# Mutating a nanobody against the toxin RelE

The target is the bacterial addiction module toxin RelE.

Target sequence: MKVIVRAKAKDDIDDLFAWIAKDNSTVAIKMVVNVHAHINRLETDGLAHMGHAGTVAGTLELVVYPYIIVYKVYERREIVIISVVHGARNR

Starting nanobody, numbered sequentially along the chain: EVQLVESGGGTVQPGGSLRLSCEVSGTTFSEHIYGWDRQAPGKQRELVATITRSGRTFYADSVKGRFAISRDKDKNTVYLEMNNLKPEDTAVYYCDVFRFPSRYRSDFRSWGQGTQVTVSS

Predicted complex (target, then binder):
Amino acid sequence: MKVIVRAKAKDDIDDLFAWIAKDNSTVAIKMVVNVHAHINRLETDGLAHMGHAGTVAGTLELVVYPYIIVYKVYERREIVIISVVHGARNR
Amino acid sequence: EVQLVESGGGTVQPGGSLRLSCEVSGTTFSEHIYGWDRQAPGKQRELVATITRSGRTFYADSVKGRFAISRDKDKNTVYLEMNNLKPEDTAVYYCDVFRFPSRYRSDFRSWGQGTQVTVSS
Repeated sequence: MKVIVRAKAKDDIDDLFAWIAKDNSTVAIKMVVNVHAHINRLETDGLAHMGHAGTVAGTLELVVYPYIIVYKVYERREIVIISVVHGARNR
Repeated sequence: EVQLVESGGGTVQPGGSLRLSCEVSGTTFSEHIYGWDRQAPGKQRELVATITRSGRTFYADSVKGRFAISRDKDKNTVYLEMNNLKPEDTAVYYCDVFRFPSRYRSDFRSWGQGTQVTVSS
């Protein structure tokens, strides 16, 4: 499986980093590392569908508490990371 | 290898202003997040300003409204404009780069040698 991170998802990851880092940069680094580790795991065959059905049709959601990775699996062995959002709500 | 060189520090009176500069080399400038840390004697290192890859800025509460981070892609330089400086802003200031992995990097943070800012009468 090939994982493609969209510009929006890159911006989301940057934003969550910067938001946490204003209080604790060590926690911010750990969170970003953890988000990337979960994204990288989707490259493993058999794990691409480990997320649950997303709120938008055709998407999957992988929880990395408190964040949610929103992604889609394409038949050409591609996974697109669409966004990374806070699980509580869009604030 | 990434190198960061800070400059622009000095001694100013309370209420004064300084602009710090950070020249970045050894990497593609626009691919990373940059920030400014500071560390005063006996205190923990504190990230006070961050600029994301898309140019969004974030600040610690202690400096919000007084500090402004910016960058110039043409000069490979990150800036920190510091206004209304207070004695509690006295610290060594470090320019940071955060290189988010497309690969197996366990440590993606680097910083320079720092520049001293002293705020005293």

All structures and binding effects described here were predicted by computation, not measured in a laboratory.

## I33→V/F58→Y

The double mutant I33→V/F58→Y ranked better than the starting nanobody and became the parent sequence. In CDR1, the smaller valine kept isoleucine's contacts with target D14 and F17. In CDR2, Y58 still lay against target D15 and A18, but it also hydrogen-bonded to D15 and reached K22. A tyrosine hydroxyl suits a neighbouring carboxylate, although this mutant could not show which mutation produced the gain.

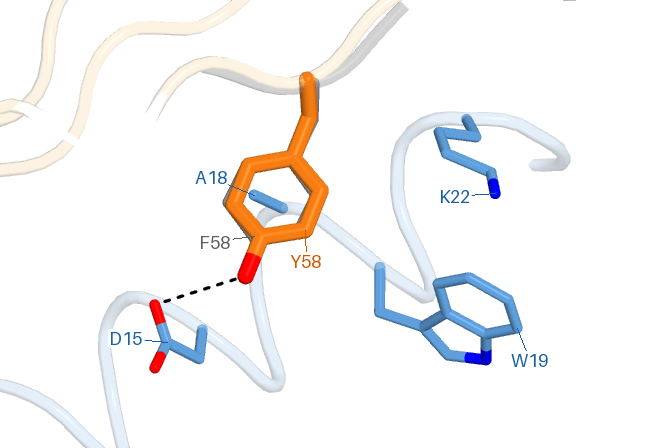
F58→Y beside target D15, A18, W19 and K22, with the old side chain gray, the new one orange and target residues blue. Throughout, dashed lines are the polar contacts of just the one model drawn; a bond that most other predictions lack is treated as absent in the text.

## R53→L

R53→L was predicted to impair binding severely. This CDR2 arginine had rested against target D14, forming a salt bridge and a backbone hydrogen bond with it. The mutant could not be placed reliably on the target. Leucine cannot pair with a carboxylate, so the lost charge was a plausible cause.

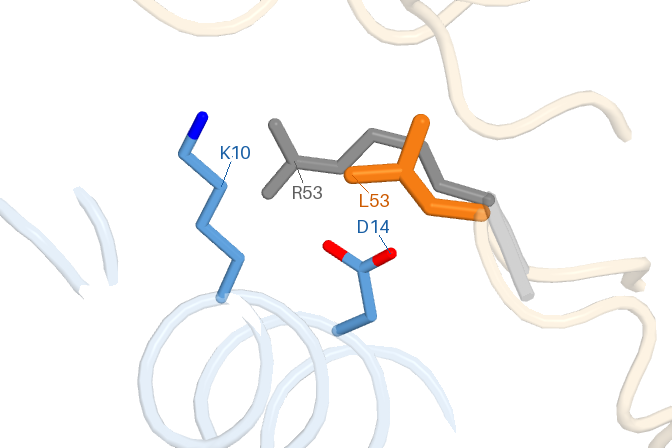
R53→L laid onto the parent's pose, near target K10 and D14.

## F98→R

With F98→R in CDR3, predicted affinity decreased sharply. The phenylalanine had sat against target F17, and its replacement left no trustworthy model of the complex. A charged side chain was probably a poor partner for that nonpolar ring.

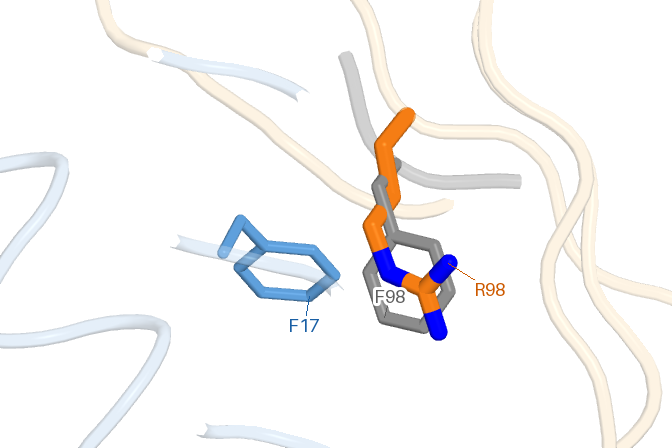
F98→R next to target F17.

## Y58→A

Y58→A ranked worse than the parent sequence. Alanine kept only the contact with target A18, losing D15 and K22, and the nanobody shifted on the target. A methyl group was apparently too short to cover this stretch of helix.

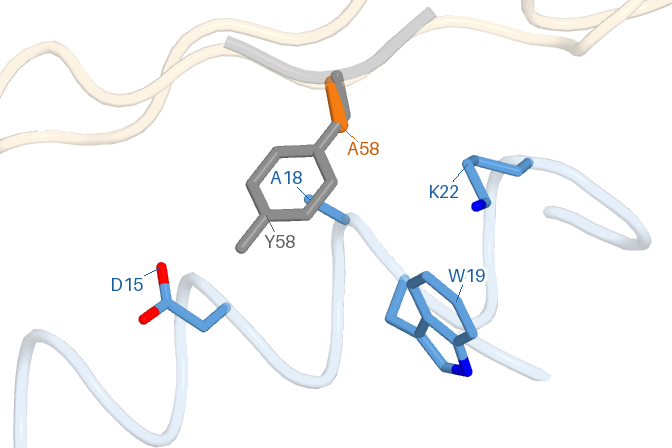
Y58→A with target D15, A18, W19 and K22.

## F98→R/F108→L

The CDR3 mutant F98→R/F108→L was far inferior by the score. The two rings had contacted target F17 and I29, respectively, and without them the binding mode was uncertain. Since F98→R had done similar damage alone, little could be learned about leucine at 108.

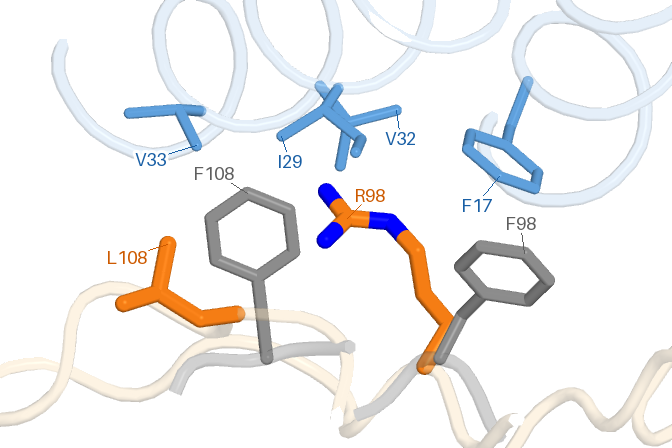
F98→R/F108→L near target F17, I29, V32 and V33.

## S54→N

S54→N left predicted affinity essentially unchanged, and serine was kept. In CDR2, it only grazed target D11 and D14, whereas asparagine leaned on D11 and hydrogen-bonded to it. Such a bond may gain little when both partners must give up bonds to water to form it.

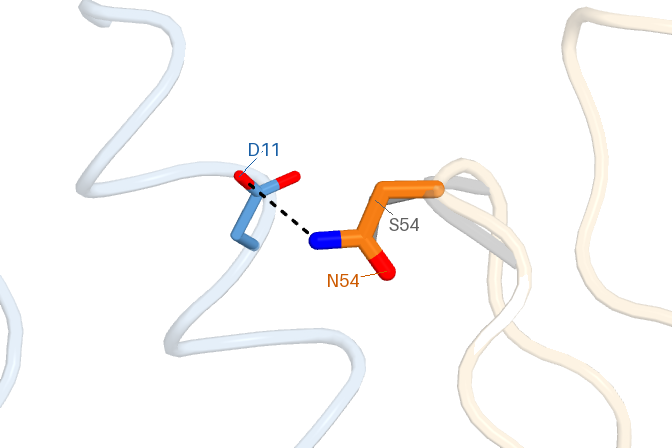
S54→N beside target D11.

## F108→I

F108→I was predicted to improve binding and was carried forward. Phenylalanine had touched target I29; isoleucine met target V33 instead, while nanobody R109 picked up I29. Nanobody R56 and F100 lost close packing with target D15 and D14, respectively. The compact, branched side chain may have fitted this aliphatic patch better, though the mixed contact changes did not establish that.

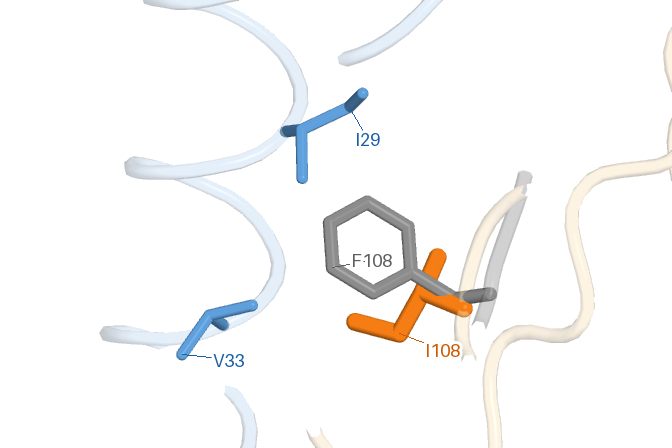
F108→I with target I29 and V33.

## S54→N with I108 in place

On the new parent sequence, S54→N again ranked about the same and was not adopted. Asparagine turned a marginal contact with target D11 into packing and a hydrogen bond, and nanobody R56 settled back against target D15. Added contacts did not necessarily make a better design.

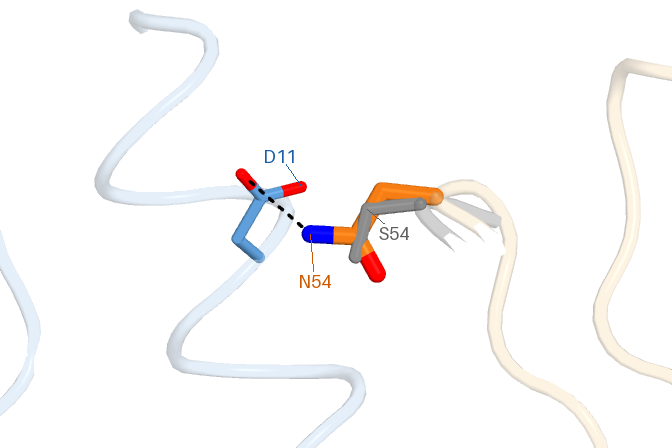
S54→N and target D11 in the nanobody carrying I108.

## R56→Q

Predicted affinity decreased with R56→Q. The CDR2 arginine had formed a salt bridge with target D15, but glutamine made no lasting contact with the target. It is polar, yet shorter and neutral, which suggested that this acidic surface called for reach and positive charge.

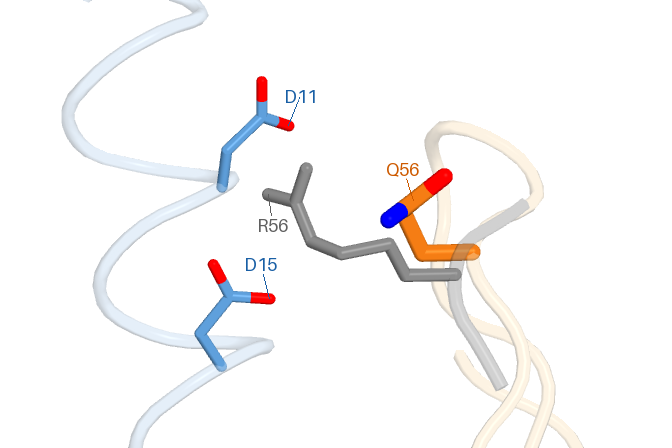
R56→Q near target D11 and D15.

## R109→Y

The CDR3 mutation R109→Y was inferior by the score. Tyrosine preserved the contact with target I29 but not arginine's hydrogen bond to target S25. Framework residue L47 also traded target S25 for A21. Arginine's nonpolar stem and polar tip may have served I29 and S25 together in a way the rigid ring could not.

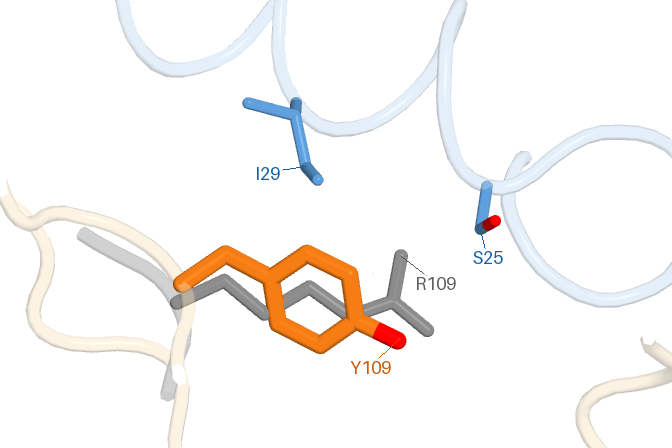
R109→Y beside target S25 and I29.

## P101→E

P101→E ranked better and entered the parent sequence. The CDR3 proline had made a backbone hydrogen bond to target H36; glutamate instead formed a salt bridge with target K10. Three nanobody residues also gained packing against the target: R56 with D15, F100 with D14 and R103 with H36. The charge pair probably helped, and removing proline's constraint may also have let the loop settle.

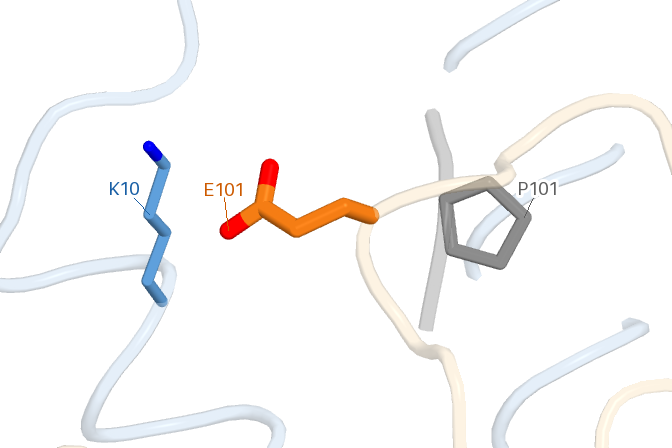
P101→E with target K10.

## R105→I/R109→L

R105→I/R109→L was predicted to impair binding greatly. In CDR3, I105 made closer contact with target V33 than arginine had, and L109 retained target I29 but lost the hydrogen bond to S25. Nanobody F100 also lost target D14, and R103 lost target H36 and I39. The loop seemed to be less well seated, but neither mutation could be singled out.

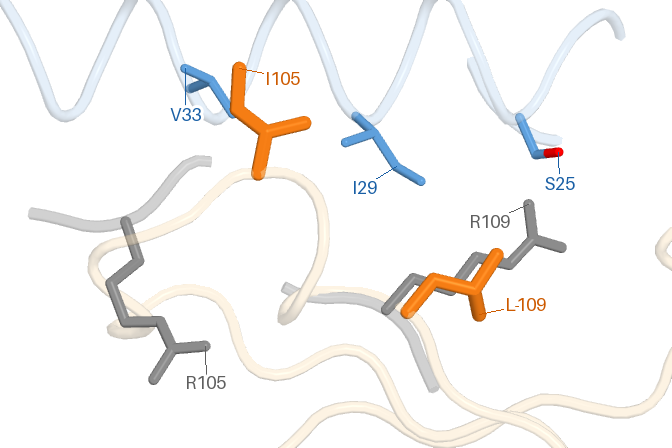
R105→I/R109→L near target S25, I29 and V33.

## F100→K

F100→K ranked far worse. This CDR3 ring had nestled among target D14, F17 and V32, with its backbone hydrogen-bonded to H36. The mutant bound in a different orientation in the model, where lysine touched target N40 and paired with E43. That salt bridge apparently could not make up for losing a central hydrophobic anchor.

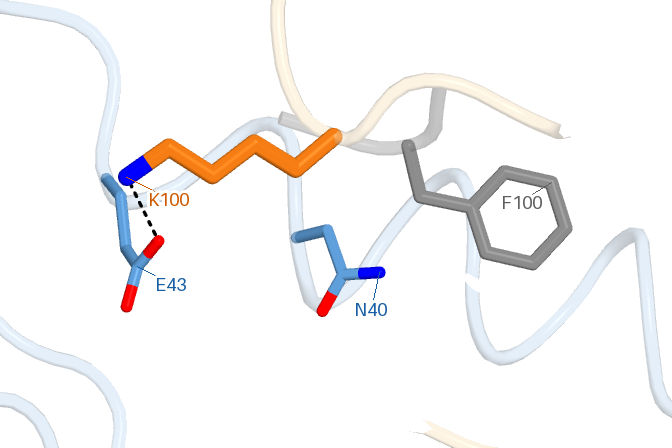
F100→K near target N40 and E43, with the parent laid onto the new pose.

## Y104→V/S106→Y

A large decrease in predicted affinity followed Y104→V/S106→Y in CDR3. Y104 had lain against target N40 and E43 and hydrogen-bonded to E43, while S106 only brushed target V33. Neither replacement engaged the target consistently. Nanobody R103 lost target H36 and I39, Y58 lost packing with target D15, and R53 came near the like-charged target K10. Removing Y104 was a likely cause, but the added bulk at 106 could also have disturbed the loop.

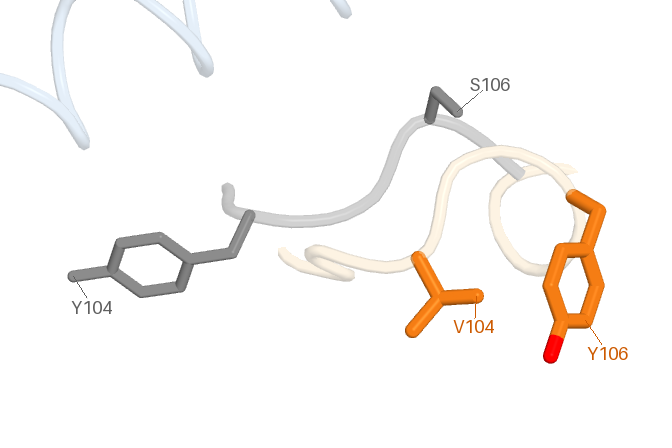
Y104→V/S106→Y with the parent laid onto the new pose and no target residue close enough to draw.

## Y58→F

By the score, Y58→F was comparable to the parent sequence, which kept tyrosine. Phenylalanine gave up the hydrogen bond to target D15 and the contact with W19, but still covered D15 and A18. Together with the alanine mutant, this implied that bulk mattered more than the hydroxyl.

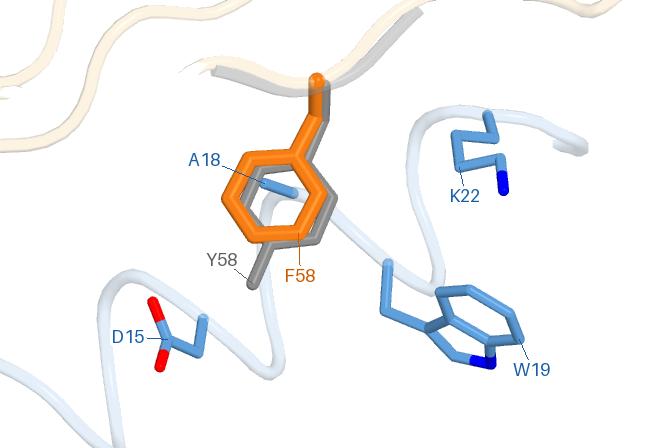
Y58→F beside target D15, A18, W19 and K22.

## R53→Y/S54→N

R53→Y/S54→N was markedly inferior by the score. Nanobody R53 had contacted target K10 and D14, hydrogen-bonding to the K10 backbone and forming a salt bridge with D14, while S54 made only glancing contacts. The mutant yielded no dependable complex. Because S54→N had been neutral on earlier parents, losing the arginine was the likelier cause.

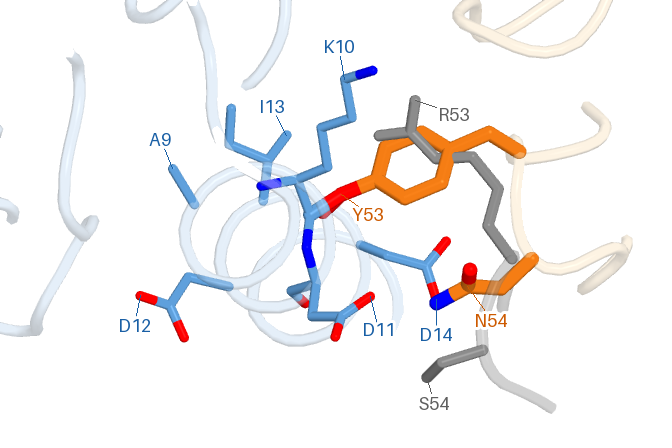
R53→Y/S54→N along target residues A9 to D14.

## T28→D

T28→D was predicted to leave binding about the same and was not kept. Neither residue at this CDR1 position made persistent contact with the target, so the new charge presumably had no partner to attract or repel.

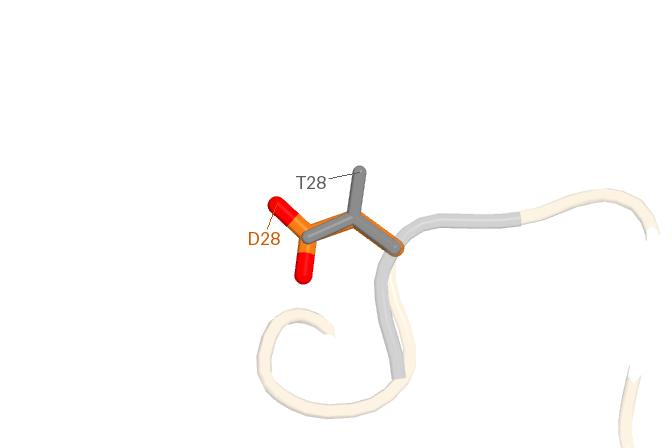
T28→D, with no target residue close enough to draw.

## S54→R/Y58→K

S54→R/Y58→K ranked about level with the parent sequence and was not adopted. R54 gained packing and a salt bridge with target D11. K58 touched target A18 and K22 but lost tyrosine's contacts with D15 and W19. Nanobody T50 also lost target F17, and R53 lost packing with target K10. Gains and losses may have cancelled, or both mutations may have mattered little.

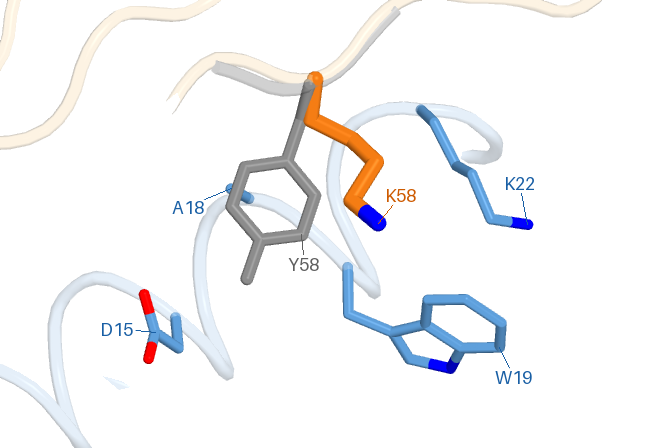
Y58→K with target D15, A18, W19 and K22.

## The final nanobody

The best design carried I33→V/F58→Y/P101→E/F108→I. It ranked far better than the starting nanobody, and its interface was predicted with confidence.

Final sequence: EVQLVESGGGTVQPGGSLRLSCEVSGTTFSEHVYGWDRQAPGKQRELVATITRSGRTYYADSVKGRFAISRDKDKNTVYLEMNNLKPEDTAVYYCDVFRFESRYRSDIRSWGQGTQVTVSS

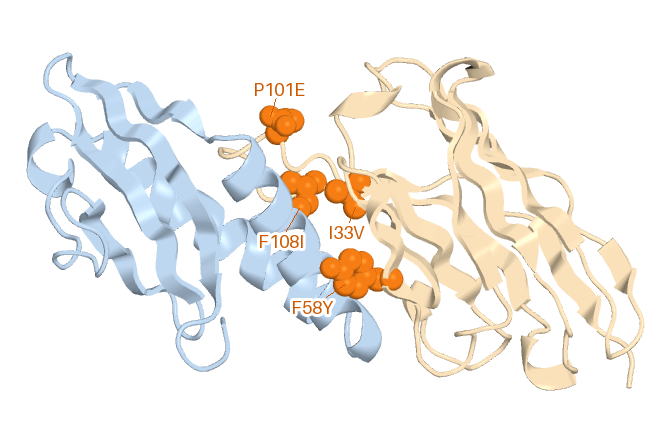
The final complex, with the target pale blue, the nanobody pale orange and side chains that differ from the start as orange spheres.

## What RelE wants from a binder

The predictions favor a nonpolar centre against the target's helices. Nanobody F98 and F100 covered target F17, I29 and V32 between them, with V33, L47 and T50 of the nanobody also surrounding F17. At nanobody position 108, isoleucine was preferred to phenylalanine; it lay against target I29 in the final model.

Around that centre, the predictions favor complementary charges: nanobody R53 with target D14, R56 with D15 and E101 with K10. Position 58 appears to need a large side chain over target A18, with tyrosine and phenylalanine about equal. Nanobody R109 suited target S25 and I29. Nanobody R103 and Y104 both engaged target N40 and E43 and look worth keeping, although neither was mutated alone.

The predictions argue against positive charges at nanobody positions 98 and 100, replacing the arginines at 53, 56 or 109 with neutral residues, and shrinking position 58 to alanine. New contacts from position 54 to target D11, and an added charge at position 28, brought no clear predicted benefit.